# Antibody mutations against a Death-on-curing family protein

An arginine stood out on a helix of the target, a bacterial Death-on-curing family protein, where it met acidic side chains from the heavy chain of an antibody Fv. All structures here were computed, and every statement about binding came from a predicted assessment of the interface rather than a measurement.

Target sequence: MSEIVWLTSDLVQAIHAQQLKLFGGPPGLRDEGALESALGRPINRAGSGEPDLAVLTAAYAFGIAKNHPFVDGNKRAALLAFVTFLGLNEIDFFVAEAEAVLMIRGLAADQIDESGFTRWIRDNWPKT

Starting antibody: VH: QVQLQESGPGLVKPSETLSLTCTVSGFSLSSYDVHWVRQAPGKGLEWLGVIDDNGSTTYNTPFTSRLTISVDTSKNQFSLKLSSVTAADTAVYYCAREKTFYFDHWGQGTLVTVSS VL: EIVLTQSPDFQSVTPKEKVTITCRASQSVNFHVHWYQQKPDQSPKLLIKHASLLVSGIPSRFSGSGSGTDFTLTINSLEAEDAATYYCQQSKSTLWTFGQGTKLEIK

Co-folded model of the target and the binder:
């Protein structure tokens, strides 16, 4: 198994701050424990024997979108975080932004579950 | 290029088994689900069932006793068998590739007529 | 089973008019509705995915909206080539279903 490059709290907070510069909204971390929990979710899955990057990626998106660690911009932070995670692990994931936003909003509103989000990531996996 | 093509006999006698093949190219069978959909002449689309990338099947309720969907990965083929056919099973049969809960590619369809 | 009821079943329309087709689900399907166009003697063609996302290569006169139980396909200046039958499809449940179809003809 390739060694997985995990997101760090500092990286996700930097991503969040940068998207606020582009799209506005109040800055800041609402709940540090919520962010720690969200970032721990995929690590816990891997520790329980889950090797599939698509499953681990969906766990990041779910954790950030559902735990609301930031004052504002949690859905966009979830989107950018999961794409960044895939990029760090050499997966060039590309979908239209409107589609990714719809899927993240669906995840946050319980309109698609974590397994359905995983399916969506797999269906858009880059071809080899 | 993603392609799906249905083939099989155009005429089947009542009470016999309708057997069709969908030959695919341009994508991996391990990455996509393929569904079967039919359309009686002049009527709407009717979903028949699906086989997933793990080989598990789900069939529309009226067909659970008569329908078998299978895959042969060595031949890039999906198969449909519908037993005990009647004139009501006369239709154009399509195979269609699923991408995240919708059909992004369809075969051209093949007409099967059930006639005594 | 989730039943999709389209309205109208048939409509005769004039070019350049705005056309609206509705799809009503018997229970919530969230945003998991997709729209297809089928011209005579052709396979269905996907127009709109996930209720509102226009598929690449489909003309911008087509749009989709709705969530939950009520969905709409809009053609915002009908062209003669748009004469076809239109179907909605839901994928919320494991048993996928189509609406009964809406046939558009040119006056």
């Amino acid at each position: 198994m390739s060694e997985i490059v995990w997101l760090t709290s500092d990286l996700v907070q930097a991503i969040h701050a940068q998207q606020l510069k582009l799209f506005g909204g109040p800055p800041g971390l609402r709940d540090e424990g919520a962010l720690e929990s969200a970032l721990g979710r995929p690590i816990n899955r891997a520790g329980s024997g889950e090797p599939d990057l698509a499953v681990l990626t969906a766990a990041y998106a779910f954790g950030i979108a559902k735990n609301h660690p930031f004052v504002d911009g949690n859905k966009r932070a979830a989107l950018l975080a999961f794409v960044t995670f895939l990029g760090l692990n050499e997966i060039d994931f590309f979908v239209a932004e409107a589609e990714a936003v719809l899927m993240i909003r669906g995840l946050a509103a319980d309109q698609i579950d974590e397994s359905g989000f995983t399916r969506w990531i797999r269906d858009n996996w880059p071809k080899t | 290029q993603v392609q799906l093509q249905e083939s099989g006999p155009g005429l089947v006698k009542p009470s016999e088994t309708l057997s069709l093949t969908c030959t695919v190219s341009g994508f991996s069978l391990s990455s996509y689900d393929v569904h079967w959909v039919r359309q009686a002449p002049g009527k709407g689309l009717e979903w028949l069932g699906v086989i997933d990338d793990n080989g598990s099947t789900t069939y529309n309720t009226p067909f659970t006793s008569r329908l078998t969907i299978s895959v042969d990965t060595s031949k890039n083929q999906f198969s449909l068998k519908l037993s005990s056919v009647t004139a009501a099973d006369t239709a154009v049969y399509y195979c269609a590739r699923e991408k995240t809960f919708y059909f992004d590619h369809w075969g051209q369809g093949t007409l099967v007529t059930v006639s005594s | 089973e989730i039943v999709l009821t389209q309205s109208p079943d048939f409509q005769s329309v004039t070019p350049k008019e705005k056309v609206t087709i509705t799809c009503r689900a018997s229970q919530s399907v969230n945003f998991h509705v997709h729209w297809y166009q089928q011209k005579p003697d052709q396979s269905p063609k996907l127009l709109i995915k996930h209720a509102s996302l226009l598929v690449s290569g489909i003309p911008s006169r087509f749009s989709g909206s709705g969530s939950g139980t009520d969905f709409t396909l809009t053609i915002n200046s009908l062209e003669a080539e748009d004469a076809a039958t239109y179907y909605c499809q839901q994928s919320k449940s494991t048993l996928w279903t189509f609406g009964q179809g809406t046939k558009l003809e040119i006056k």

The prefixes H: and L: mark the antibody's heavy and light chains, and residues without a prefix are the target's. Numbering is sequential along each chain rather than by an antibody scheme.

The arginine, Arg119, formed salt bridges with H:Asp33 and H:Glu98, while the light chain covered a surface running from Ala98 to Gln111. Each step mutated the current lead, the best design up to that point.

## Step 1: H:T100V

H:Thr100, in CDR-H3, rested on Trp120 and made hydrogen bonds to Asp123, including through the backbone. The calculation strongly disfavored valine here and gave no reliable pose. Valine has nearly threonine's shape but lacks its hydroxyl, so the lost side-chain hydrogen bond was the likely cause.

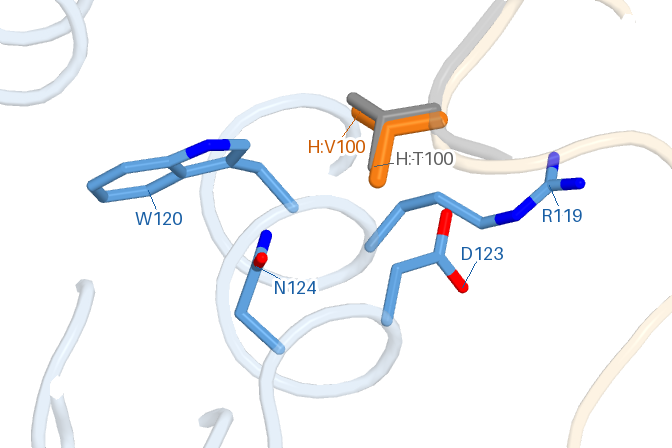
H:T100V is laid onto the earlier pose near Trp120 and Asp123, with the old side chain gray, the new one orange and target residues blue. Here and below, any dashes link polar atoms that lie close in one sampled model; the text goes by what most predictions agree on, which may be fewer bonds.

## Step 2: L:L53Y

In CDR-L2, L:Leu53 lay against Ala98, Glu99 and Leu102. The tyrosine variant underperformed badly in silico. Its placement was uncertain, but a long, rigid ring may have fitted this helix surface less well than a compact aliphatic group.

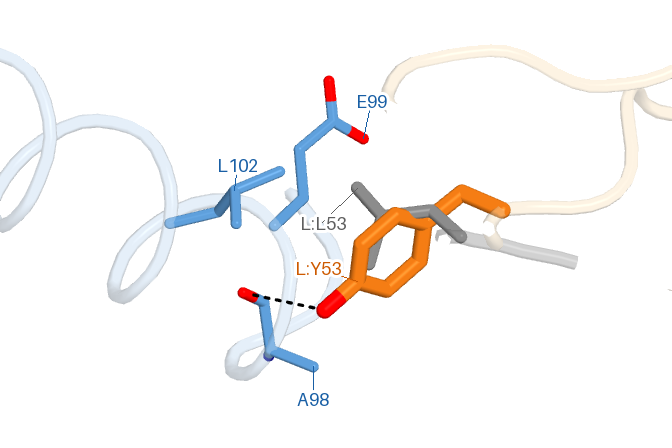
L:L53Y is shown beside Ala98, Glu99 and Leu102.

## Step 3: L:L53E

The same leucine, in contact with Glu99 and Leu102, was changed to glutamate. By the model, this design was far less likely to bind, and no dependable complex emerged. The carboxylate probably gave up nonpolar contact while bringing a like charge close to Glu99.

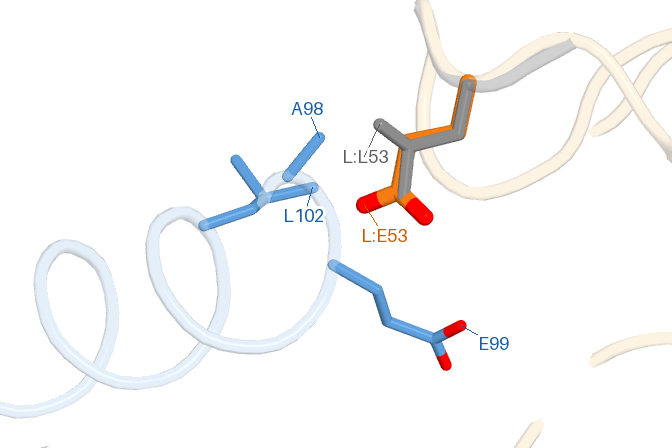
L:L53E is overlaid on the earlier pose with Ala98, Glu99 and Leu102.

## Step 4: L:F31N

Asparagine replaced L:Phe31, the CDR-L1 ring that covered Leu102, Gly106 and Gln111. The mutation was heavily disfavored by the calculation, leaving the binding geometry unresolved. Glycine has no side chain and leaves room that a ring can cover, and a small polar amide presumably could not do the same.

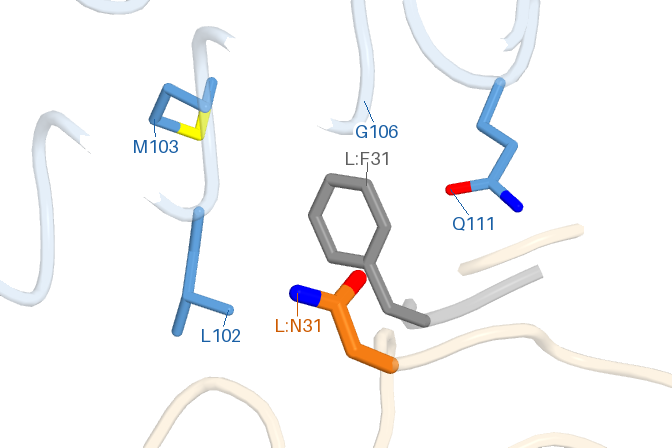
L:F31N appears with Leu102, Met103, Gly106 and Gln111.

## Step 5: L:L53G

Glycine removed the side chain with which L:Leu53 met Ala98, Glu99 and Leu102. In silico, the variant underperformed by a wide margin and could not be placed with confidence. Lost packing and a looser backbone were plausible causes. Together with tyrosine and glutamate, this suggested a preference for a medium-sized hydrophobic residue.

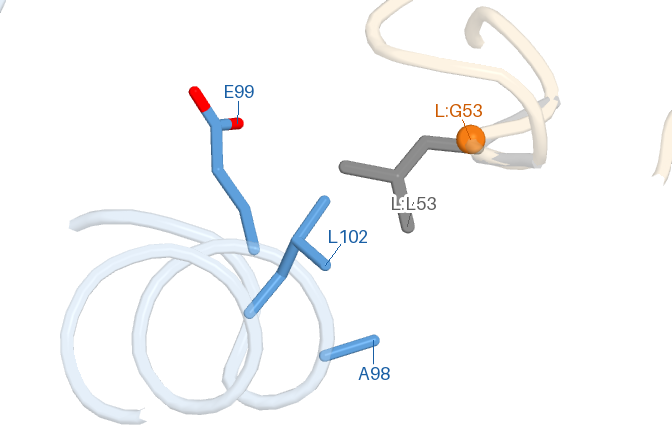
L:L53G is set on the earlier pose beside Ala98, Glu99 and Leu102.

## Step 6: H:K99H + H:T100E

H:Lys99 leaned on Asp123, and its neighbor H:Thr100 hydrogen-bonded to that residue and touched Trp120. Changing them to histidine and glutamate made binding much less likely, by the model. No trustworthy pose remained. Removing a positive charge and adding a negative one beside Asp123 may have caused repulsion, though neither mutation was tested alone.

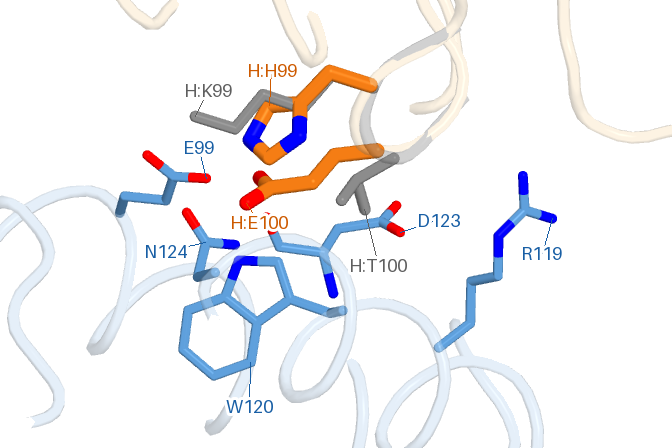
H:K99H + H:T100E is laid onto the earlier pose near Arg119, Trp120 and Asp123.

## Step 7: H:F101Y + L:H50Y

H:Phe101 in CDR-H3 only grazed Ile112, Gly116 and Arg119, while L:His50 in CDR-L2 sat against Leu102. With tyrosine at both positions, the design greatly outperformed the starting antibody in silico and became the current lead.

H:Tyr101 now pressed against Ile112, Gly116 and Arg119, and L:Tyr50 reached Met103 as well as Leu102. Each mutation kept an aromatic ring and lengthened the side chain, which probably closed gaps at the interface. This step could not divide the credit between them.

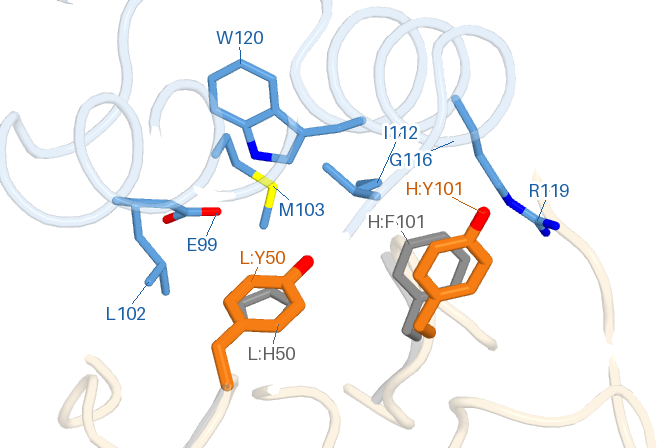
H:F101Y + L:H50Y is shown with Leu102, Met103, Ile112, Gly116 and Arg119.

## Step 8: L:Y50L

The new L:Tyr50, lying over Leu102 and Met103, was exchanged for leucine. The calculation disfavored this sharply relative to the current lead and settled on no clear pose. Hydrophobicity alone apparently did not suffice, perhaps because leucine lacks a ring's flat face and reach.

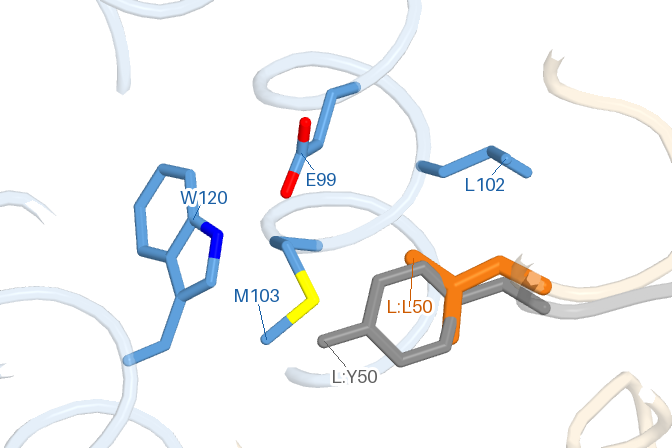
L:Y50L appears near Glu99, Leu102, Met103 and Trp120.

## Step 9: H:S31D + L:Y50V

H:Ser31 in CDR-H1, which just brushed Asp123, became aspartate, and valine replaced L:Tyr50 against Leu102 and Met103. The pair underperformed severely in silico, with no reliable contacts to inspect. Losing the ring could have been enough, as step 8 suggested, but an acid near Asp123 may have added to the cost.

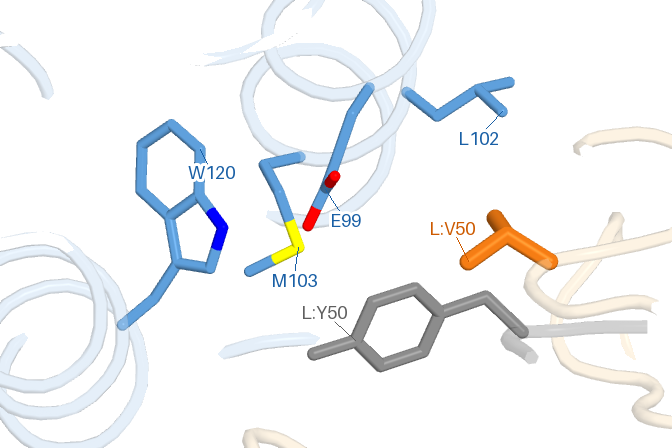
L:Y50V is shown with Glu99, Leu102, Met103 and Trp120.

## Step 10: H:T100Q + L:Y50R

Glutamine took the place of H:Thr100 at Trp120 and Asp123, and arginine that of L:Tyr50 at Leu102 and Met103. The model judged the variant far less likely to bind and left its orientation uncertain. Glutamine may have been too long to reproduce threonine's hydrogen bonding, and arginine would have brought charge to a nonpolar patch. Either could have been responsible.

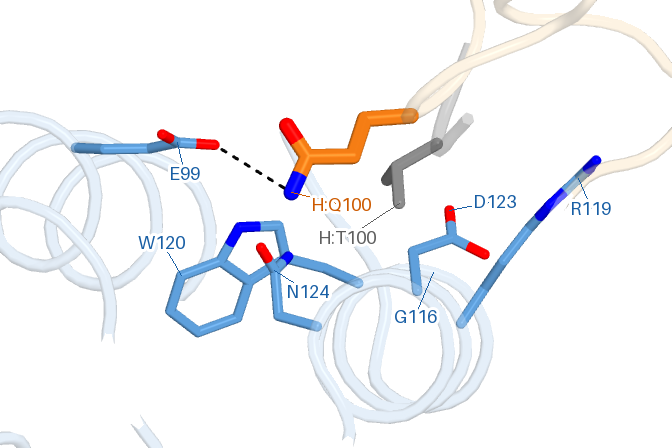
H:T100Q appears beside Arg119, Trp120, Asp123 and Asn124.

## Step 11: L:N30D

L:Asn30 in CDR-L1 rested against Gln111. Aspartate was favored by the calculation, and the mutation was carried forward in the current lead. L:Asp30 touched the same residue, so the contacts did not explain the gain. Since the shape hardly changed, an electrostatic effect was one possibility.

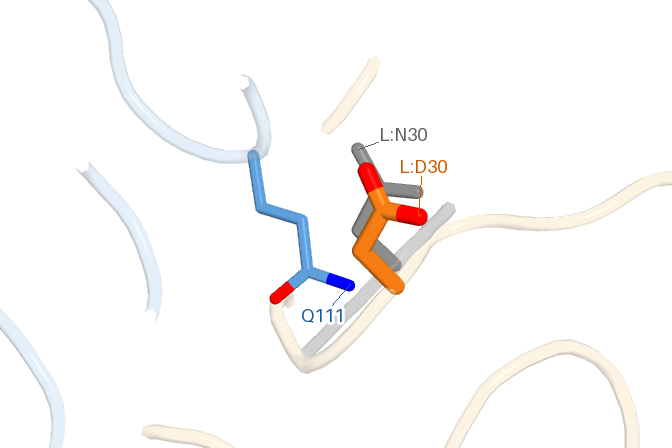
L:N30D is shown next to Gln111.

## Step 12: L:F31I + L:K49N

In the current lead, L:Phe31 contacted Leu102, Met103 and Gln111, and the framework residue L:Lys49 formed a salt bridge with Glu99. Substituting isoleucine and asparagine produced a design that greatly underperformed in silico. It had no convincing pose. The pair removed both a broad ring and a complementary charge, and their effects could not be separated.

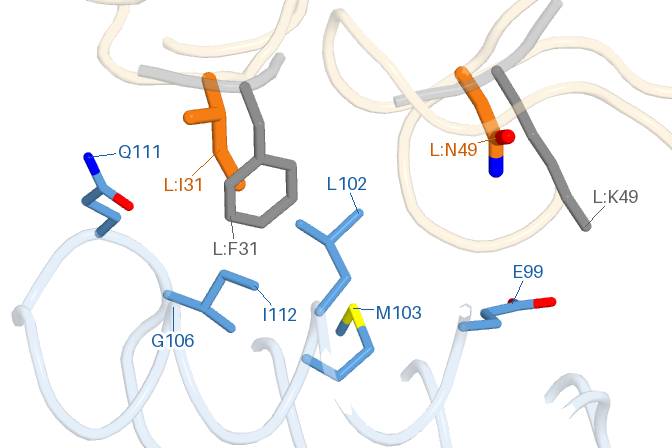
L:F31I + L:K49N appears with Glu99, Leu102, Met103 and Gln111.

## Step 13: H:Y32W

H:Tyr32 in CDR-H1 made only glancing contact with Asp123. With tryptophan there, the antibody was more likely to bind, by the model, and became the current lead. H:Trp32 packed against Asp123, suggesting that the larger indole spanned a gap that tyrosine had left.

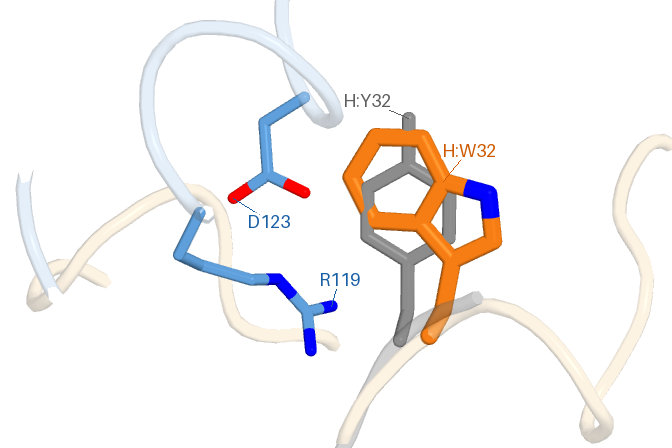
H:Y32W is shown beside Arg119 and Asp123.

## Step 14: L:F31E

L:Phe31, still on Leu102, Met103 and Gln111, was mutated to glutamate. The calculation strongly disfavored the change. L:Glu31 scarcely reached Leu102, the hydrogen bond from L:His32 to the Gln111 backbone disappeared, and L:Tyr50 lost its contact with Met103. As with asparagine, a polar side chain seemed a poor match for this patch, and the ring may also have held its neighbors in position.

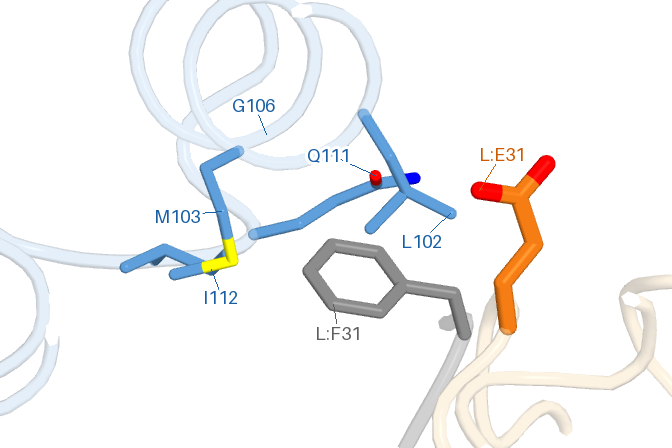
L:F31E appears among Leu102, Met103, Gly106, Gln111 and Ile112.

## Step 15: L:Y50H

L:Tyr50, on Leu102 and Met103, was returned to its starting histidine. This variant underperformed the current lead in silico, although the drop was less severe than leucine's had been. Histidine kept contact with Leu102 and Met103, but H:Tyr101 no longer lay against Ile112. The single mutation supported a contribution from L:Tyr50 itself, perhaps through the way its larger ring seated both chains on the target.

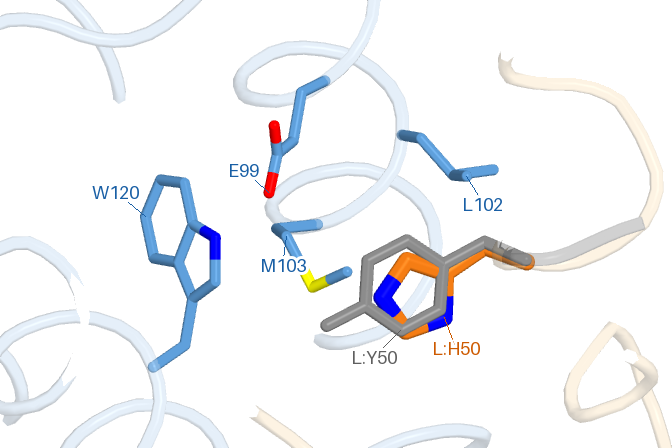
L:Y50H is shown with Glu99, Leu102, Met103 and Trp120.

## The final design: H:Y32W + H:F101Y + L:N30D + L:H50Y

The design from step 13 was the best overall. It far outperformed the starting antibody in silico, and its interface was predicted with confidence.

Final sequences: VH: QVQLQESGPGLVKPSETLSLTCTVSGFSLSSWDVHWVRQAPGKGLEWLGVIDDNGSTTYNTPFTSRLTISVDTSKNQFSLKLSSVTAADTAVYYCAREKTYYFDHWGQGTLVTVSS VL: EIVLTQSPDFQSVTPKEKVTITCRASQSVDFHVHWYQQKPDQSPKLLIKYASLLVSGIPSRFSGSGSGTDFTLTINSLEAEDAATYYCQQSKSTLWTFGQGTKLEIK

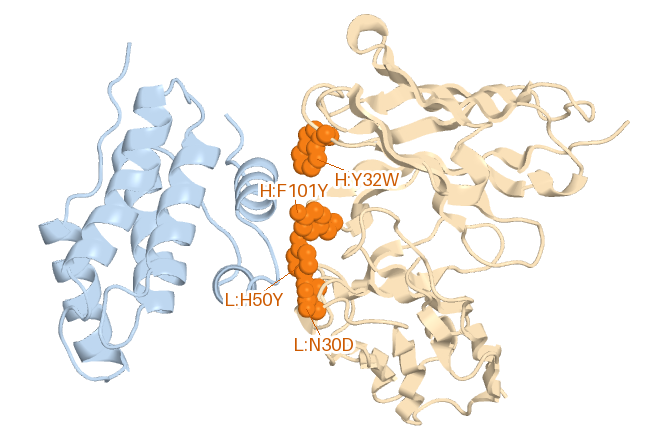
The whole final complex is shown with the target pale blue, the antibody pale orange and the side chains that differ from the start as orange spheres.

## What the predictions favored against this target

At the nonpolar patch of Leu102 and Met103, the predictions favored aromatic rings, L:Phe31 and L:Tyr50, with the medium-sized L:Leu53 alongside on Leu102 and Glu99. Polar partners bordered this patch: L:Lys49 paired with Glu99, L:Asp30 touched Gln111, and L:His32 hydrogen-bonded to the Gln111 backbone.

On the heavy-chain side, the favored design met Arg119 with acids, H:Asp33 and H:Asp53, and with a backbone hydrogen bond from H:Ser31. The small, hydroxyl-bearing H:Thr100 suited Trp120 and Asp123. H:Lys99 and the broad ring of H:Trp32 also lay against Asp123, while H:Tyr101 covered Ile112 and Gly116, although its benefit was never isolated.

The changes to avoid, by these predictions, were removing the hydroxyl of H:Thr100, replacing L:Phe31 with a polar residue, giving up or shrinking the ring of L:Tyr50, and making L:Leu53 bulky, acidic or tiny. New acids near Asp123 also looked unfavorable, but they appeared only alongside other mutations.